Designing a minibinder against an archaeal rRNA methyltransferase

The target was the 23S rRNA (pseudouridine1915-N3)-methyltransferase from a Euryarchaeota archaeon.

Target sequence: MLASSRIDVGRIVVHLDSKPKEKSIASIISDFEDRVRSRGISIHTHGNTKDSGEYESELSRLSGEIVILDPEGDLMSSEQFASWIKSTQLRGETTHFVVGPHEGFSREFKESANSSFSLSRLTMTHEMSAAVLLEQLYRASEINRGSRYHRV

Starting binder: DAIDRAFDLMESAPKNADSIEEMMEKISKGTGPAALLALKALQFAKGEGVENKEDALETARKFIKENPDELEEIFGS

Here is the predicted structure of the unmutated complex.
């Protein structure tokens, strides 16, 4: 194939440990997933992993950068997040945003991650966190395209 | 803005919904930040143990009014 990658824009994958329980949340996730797919952004649901160790083991096998969603992580403005996403994608590695299970990640897993990020100090379910993250990623992609998405 | 549109969604959603879950499903069809904001607020109401549709809407509106800065930061501009 003559179309081998010359400059690969790094992909972004959002990881969730189980399928959303709320139909409304699943619907929003599906709609944003469709919107962001052409932007190199996708979501991977790890099936119904009932053991947080199994989820962490699967995540530990991933190639690329691991970014944990953690309420105590760094908060960013939409512009800061967009800039960070742009730089991440230009590096060419896959960036994995990993949403914690409802019991949280182990300390060992948190320490192994490349960085941590917070969506909000407000409490969120893991599936709501995934939905919000996808919206934030869509917003970041629109900022990076020069779109005025915030105008409604 | 997103907060104003969320209030609009929560005003219109009850007319054809029999449960909190059905309201949330109808709101989810409005796939912007306002829909997410409204859903977040209704999830809060459910977490408080509210089962009545009208009481859930009141609780959700109160949640939004009590957390305007944080919600604006996530769902606003």
């Amino acid at each position: 194939m003559l179309a081998s990658s010359r400059i690969d824009v790094g992909r972004i994958v959002v990881h969730l440990d189980s399928k959303p329980k709320e139909k409304s949340i699943a619907s929003i996730i599906s709609d944003f997933e469709d919107r962001v797919r052409s932007r190199g952004i996708s979501i991977h649901t790890h099936g119904n992993t009932k053991d947080s160790g199994e989820y962490e083991s699967e995540l530990s096998r991933l190639s690329g950068e691991i970014v944990i969603l953690d309420p105590e992580g760094d908060l960013m403005s939409s512009e800061q997040f967009a800039s960070w996403i742009k730089s991440t994608q230009l590096r060419g590695e896959t960036t994995h945003f990993v949403v914690g299970p409802h019991e949280g990640f182990s300390r060992e897993f948190k320490e192994s991650a490349n960085s941590s990020f917070s969506l909000s100090r407000l409490t969120m379910t893991h599936e709501m966190s995934a939905a919000v993250l996808l919206e934030q990623l869509y917003r970041a992609s629109e900022i990076n395209r020069g779109s005025r998405y915030h105008r409604v | 803005d997103a907060i104003d549109r969320a209030f609009d969604l929560m005003e219109s959603a009850p007319k054809n919904a029999d449960s909190i879950e059905e309201m949330m499903e109808k709101i989810s069809k409005g796939t912007g930040p306002a829909a997410l904001l409204a859903l977040k607020a209704l999830q809060f109401a459910k977490g408080e143990g509210v089962e009545n549709k009208e009481d859930a809407l009141e609780t959700a509106r109160k949640f939004i009014k009590e957390n305007p800065d944080e919600l604006e930061e996530i769902f606003g501009s």

The structures here were modelled, and every effect on binding is a prediction rather than a measurement.

Applied to the starting binder, L39I was predicted to be neutral for binding. In the binder's third helix, leucine had rested against target S24 and I28. Isoleucine kept S24 and traded I28 for target M128, apparently a fair exchange between hydrophobic side chains of equal size. The starting design remained the running best.

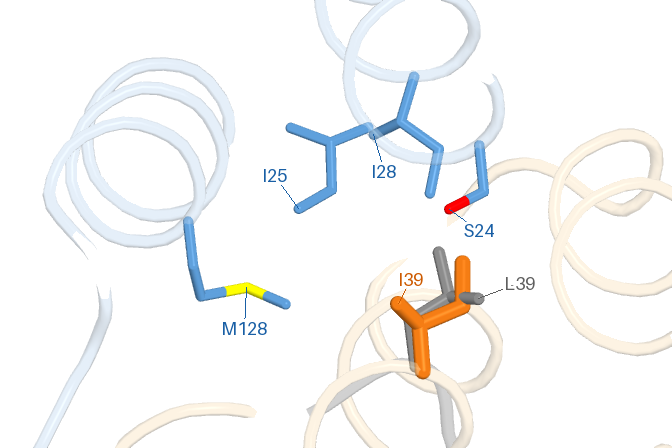
L39I, with the old side chain in gray, the new one in orange, and target S24, I25, I28 and M128 in blue. Throughout, dashed lines are the polar contacts of just the one model drawn; the text goes by what most predictions agree on, which may be fewer bonds.

Predicted binding with G32F+K46A worsened sharply. Loop residue G32 had grazed target F32 and Y149, while K46 in helix 3 had formed a salt bridge with target E22. The variant could not be placed reliably on the target, so crowding by the new ring and loss of the charge pair were both possible causes.

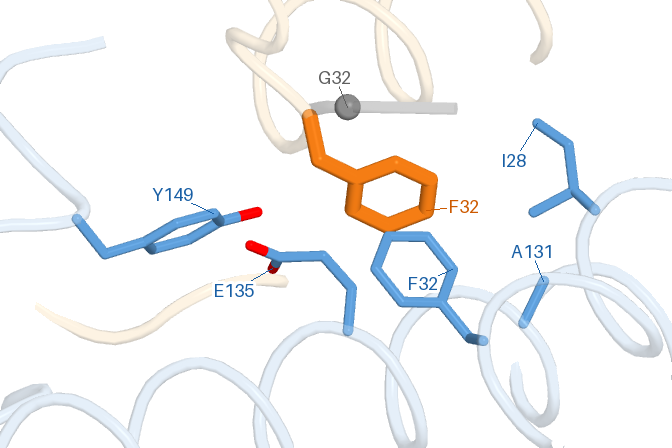
G32F laid onto the earlier design's pose, with target I28, F32, E135 and Y149.

Against the running best, L36S+L71E+S77R was predicted to bind far worse. L36 in helix 3 had packed against target I28, A131 and E135, L71 in helix 5 against target L122, and terminal S77 had only brushed the surface. No dependable complex emerged, plausibly because polar side chains replaced both leucines.

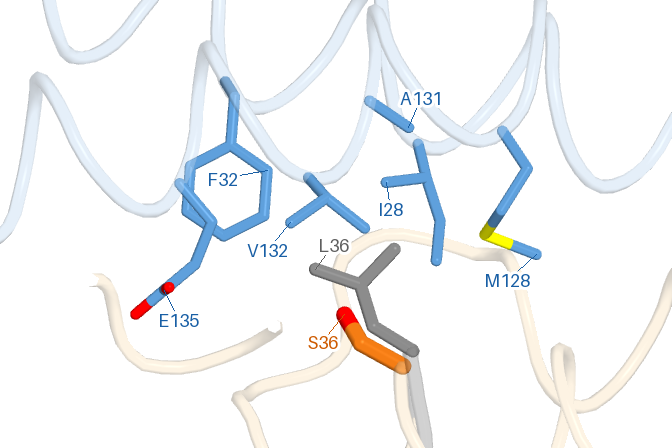
L36S overlaid on the earlier pose, among target I28, F32, A131, V132 and E135.

Here M24Q+E25K+I74V greatly lowered predicted binding. In helix 2, M24 had made little contact and E25 had lain against target K23. I74 in helix 5 had touched target S120 and hydrogen bonded through its backbone to target Q136. A lysine beside K23 might have been repelled, but the variant's placement was too uncertain to tell.

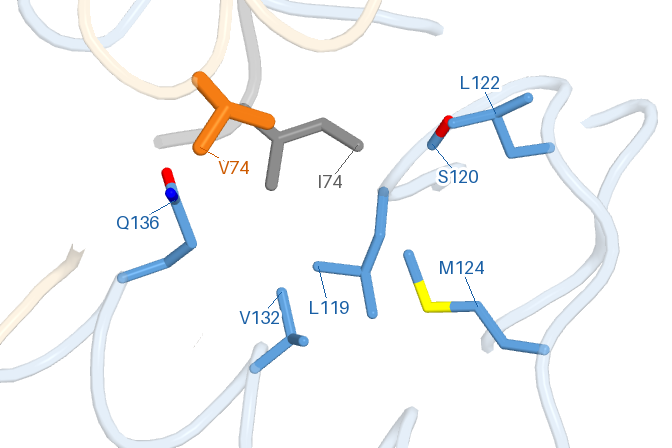
I74V superimposed on the earlier pose, near target L119, S120, L122 and Q136.

F63Y was predicted to benefit binding and became the running best. This helix 4 residue only skimmed target L122, with or without the added hydroxyl. The gains appeared elsewhere: binder K40 and N67 settled against target L122, and binder Q43 against target T125. That suggested an indirect effect on how the binder sat.

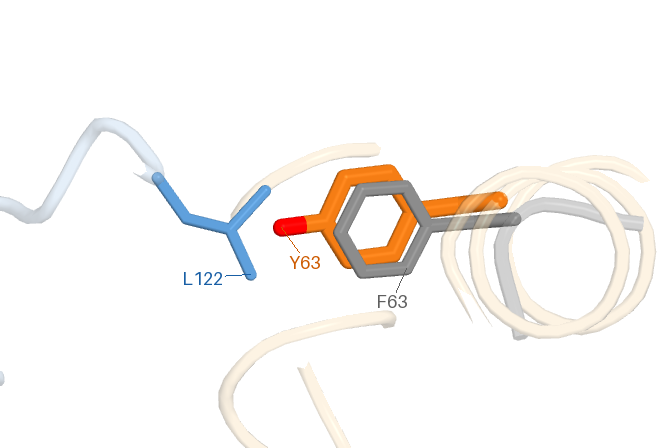
F63Y beside target L122.

Modelled binding with T31G+Q43E+I74R held level, and the mutations were not kept. Glycine gave up the loop's packing on target D31, although binder G32 gained a backbone hydrogen bond there. E43 in helix 3 added a hydrogen bond to the backbone of target T125, and R74 reached that of target M76. Meanwhile binder K40 and L71 lost their packing on target L122, perhaps offsetting the polar gains.

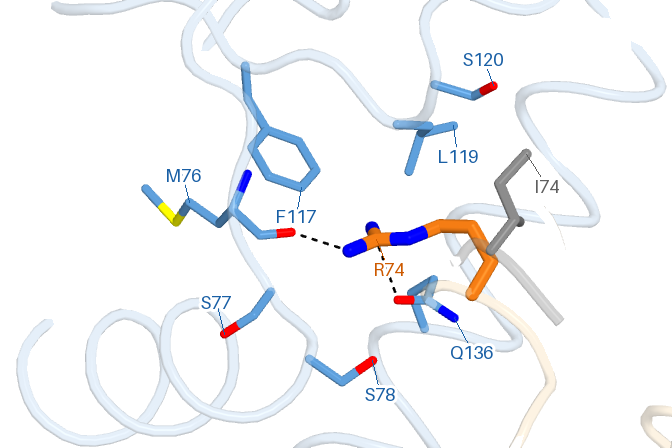
I74R with target M76, S78, L119, S120 and Q136.

Compared with the running best, L39Q came out far worse in prediction. Leucine had nestled against target S24, I25 and I28, whereas the glutamine variant found no convincing position. Since isoleucine had been tolerated, the likely problem was a polar amide on a largely hydrophobic patch.

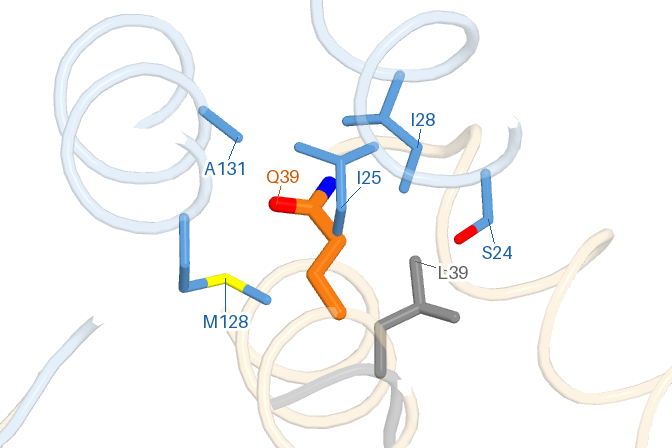
L39Q laid onto the earlier pose, facing target S24, I25, I28 and M128.

E70H+L71F lowered computed binding steeply. Both helix 5 positions still met target L122, and histidine also reached target R121. However, binder K40, Q43 and F75 lost their packing on target L122, T125 and V132, respectively. The rigid rings may have kept local contact at the expense of the wider fit.

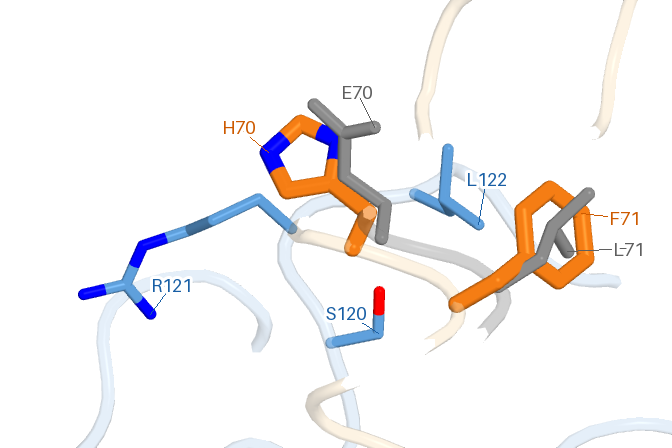
E70H+L71F next to target S120, R121 and L122.

Applied to the same binder, E70Q+L71M was predicted to be highly detrimental. These flexible replacements also stayed on target L122, but binder K40 left it, and binder F75 lost its backbone hydrogen bond to target R139. The contacts did not fully explain so large a drop from such mild substitutions.

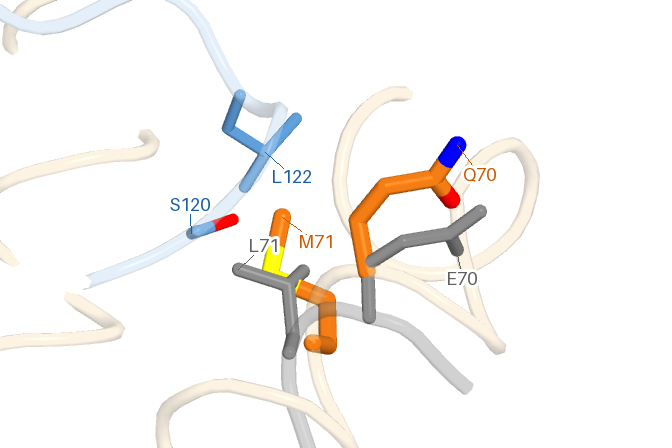
E70Q+L71M alongside target S120 and L122.

Expected binding with T31A+P33R+L71M worsened. Alanine preserved the contact with target D31, while methionine scarcely reached target L122. In helix 3, arginine replaced a lightly touching proline and pressed against target E135 and R139, bringing positive charges close together. Repulsion may have contributed, as may binder F75 losing its hold on target V132 and R139.

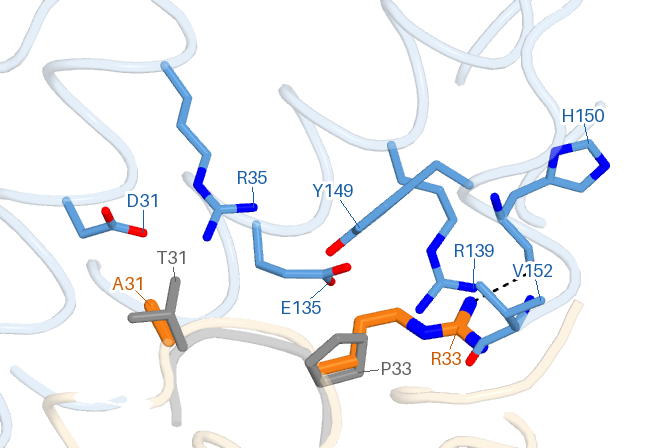
P33R and T31A with target D31, R35, E135, R139 and Y149.

Set against the running best, T31N+A35S+E72K was predicted to be equivalent and was not carried forward. Asparagine stayed on target D31 and added a backbone hydrogen bond to target R35, while binder G76 lost its bond to target R139. Binder position 35 only grazed target I28 and position 72 had no lasting contact, before or after, which probably made them tolerant.

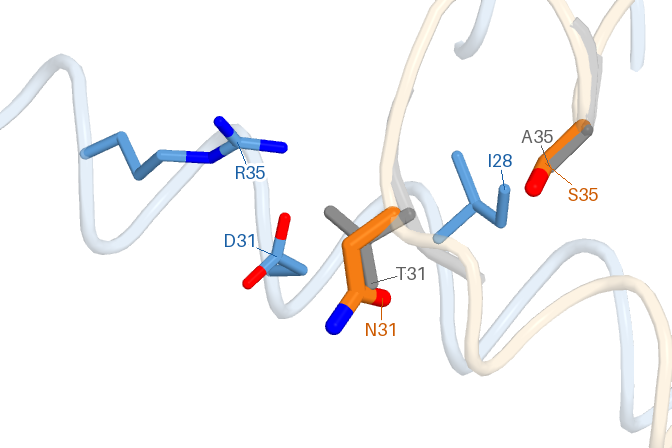
T31N and A35S near target I28, D31 and R35.

Here E25L+L39Q cut predicted binding severely. The original residues had covered target K23, S24, I25 and I28, and the variant had no trustworthy bound arrangement. L39Q alone had behaved the same way, so E25L offered no evident rescue, and its own effect remained unknown.

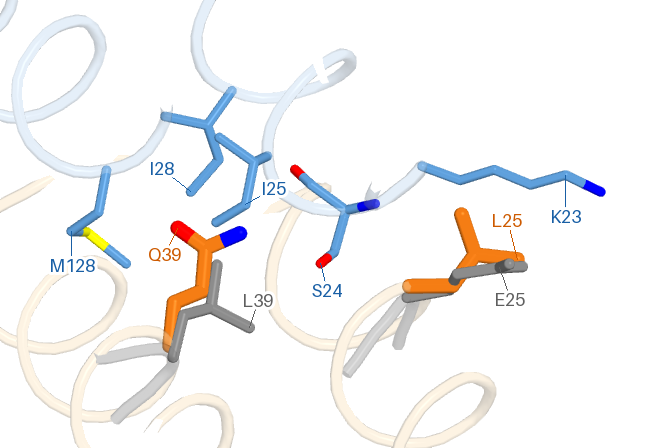
E25L+L39Q overlaid on the earlier pose, with target K23, S24, I25 and I28.

S28A+S77Q was predicted to help binding, and both mutations joined F63Y in the running best. Alanine in helix 2 kept target S24 but let go of target I28, while binder E25 gained contact with S24. Terminal glutamine, like serine, only brushed the region around target H150. Alanine's preference for helices might have helped, though neither mutation was tried alone.

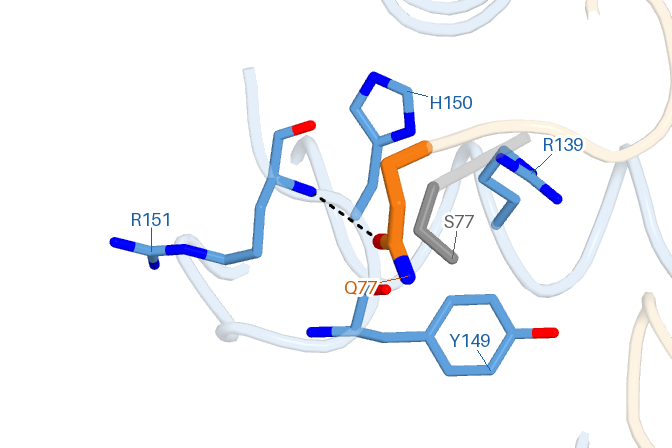
S77Q beside target R139, Y149, H150 and R151.

Computed binding with P33T+R61K+Q77N became much worse. Threonine exchanged proline's packing on target E135 and Y149 for a hydrogen bond to Y149, asparagine settled on target H150, and position 61 in helix 4 made no stable contact either way. Binder T31 lost its contacts with target D31 and R35, suggesting that proline may have helped shape the preceding loop.

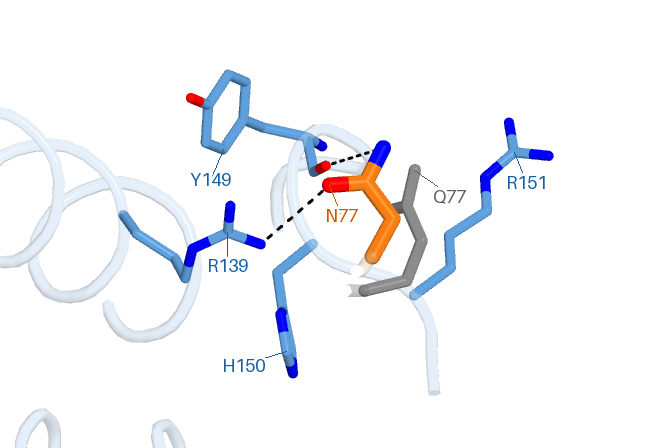
Q77N with target R139, Y149, H150 and R151.

Relative to the running best, M10L+T31G+K40L was predicted to bind better, and all three mutations were kept. Position 10 in helix 1 stayed out of the interface. In helix 3, K40 had touched target L122, M124 and M128 and hydrogen bonded to the backbone of target T123. Leucine retained only M128, a suitably hydrophobic partner. Glycine surrendered threonine's grip on target D31 and R35, but binder G32 gained a backbone hydrogen bond to D31, and binder L36 reached target F32 and V132. Closer seating of helix 3 was a plausible explanation for the combined gain.

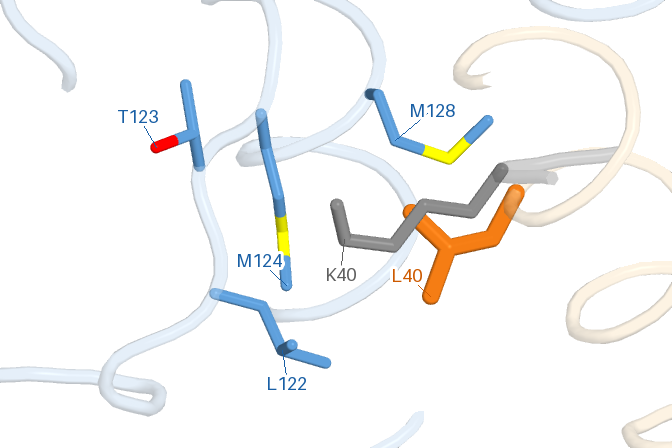
K40L among target L122, T123, M124 and M128.

D1S kept predicted binding steady and was not retained. The binder's N-terminal aspartate had no persistent contact, and serine barely reached target V152, so the interface was essentially unchanged.

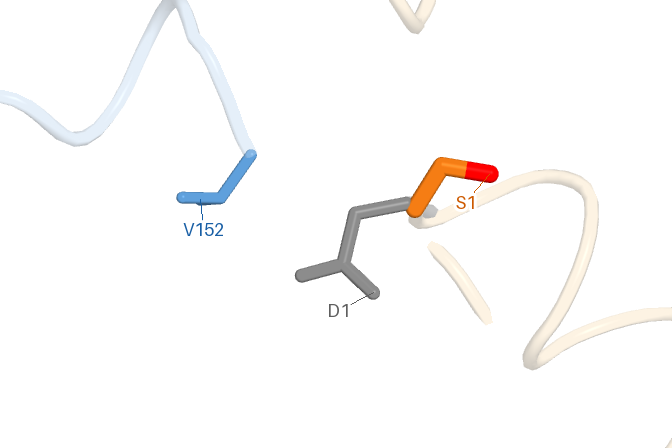
D1S near target V152.

Applied to this binder, N67M+E70V was predicted to harm binding. Loop residue N67 had leaned on target L122, but methionine made no lasting contact. Valine remained on L122, while binder G76 lost its backbone hydrogen bond to target R139. Adding hydrophobic side chains around a target leucine was evidently not enough.

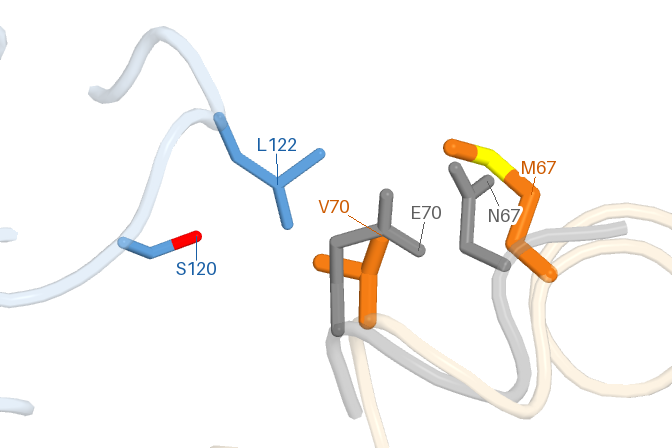
N67M+E70V with target S120 and L122.

Modelled binding with L40D+Q43I+G76L fell a long way. Aspartate put a charge against target M124 and M128, probably at a cost in shedding water. Isoleucine could not make glutamine's hydrogen bond to target T125 and touched target I25 instead. In the binder's tail, L76 lost glycine's backbone bond to target R139. Any of these could have contributed.

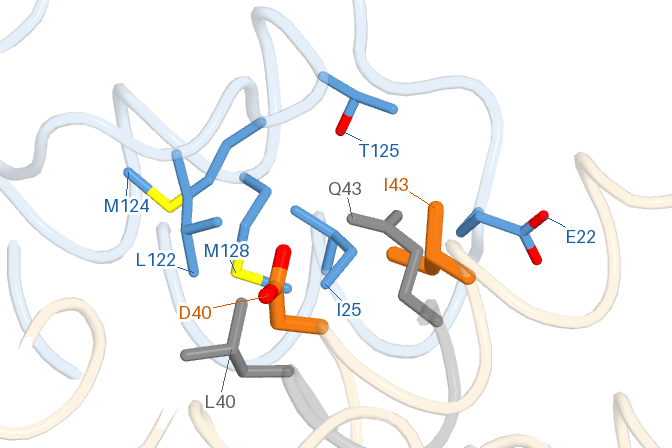
L40D and Q43I amid target I25, M124, T125 and M128.

Compared with the running best, G32R was predicted to bind worse. Arginine packed against target F32 and formed a salt bridge with target E135, but it also approached the positive target R35 and lost glycine's backbone hydrogen bond to target D31. Those costs apparently outweighed the gains. A loop that needs glycine's small size or flexibility would also fit the earlier variant containing G32F.

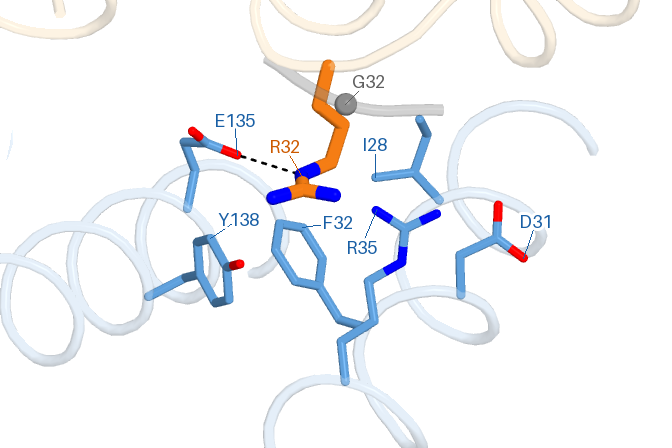
G32R surrounded by target D31, F32, R35 and E135.

The best design overall carried M10L+S28A+T31G+K40L+F63Y+S77Q. It was predicted to bind far better than the start, with a confidently modelled interface.

Final binder: DAIDRAFDLLESAPKNADSIEEMMEKIAKGGGPAALLALLALQFAKGEGVENKEDALETARKYIKENPDELEEIFGQ

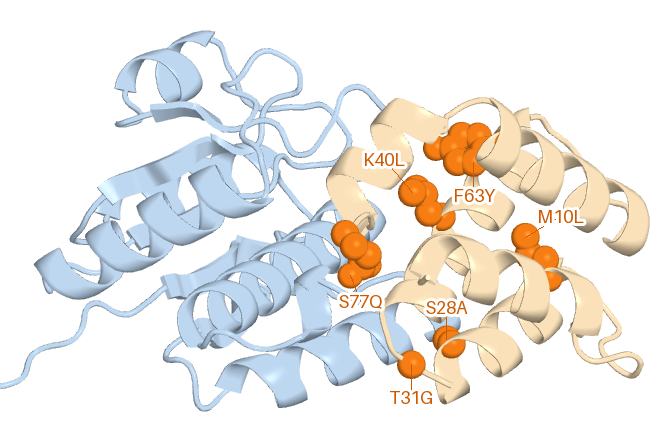
The whole final complex, with the target in pale blue, the binder in pale orange and side chains that differ from the start as orange spheres.

For this target, the predictions favored a hydrophobic face on binder helix 3: L36 against target I28, F32, A131 and V132, leucine or isoleucine at position 39, and L40 against target M128. Polar contacts bordered it, with binder Q43 hydrogen bonding to target T125 and binder K46 pairing with target E22. On one side, binder E25 and A28 sat by target S24, followed by a compact G31, G32 and P33 turn. On the other, binder N67, E70 and L71 gathered around target L122, with tyrosine preferred to phenylalanine at nearby position 63, while the backbones of binder I74 and G76 held target R139.

The clearest things to avoid, each isolated by a single mutation, were glutamine at binder position 39 and arginine at 32. With less certainty, because the mutations came in groups, the predictions also disfavored serine at 36, aspartate at 40, losing the hydrogen bond at 43, and replacing P33, E70 or L71. They favored keeping the hydrophobic center and its surrounding backbone bonds intact over adding a local contact that disturbed them.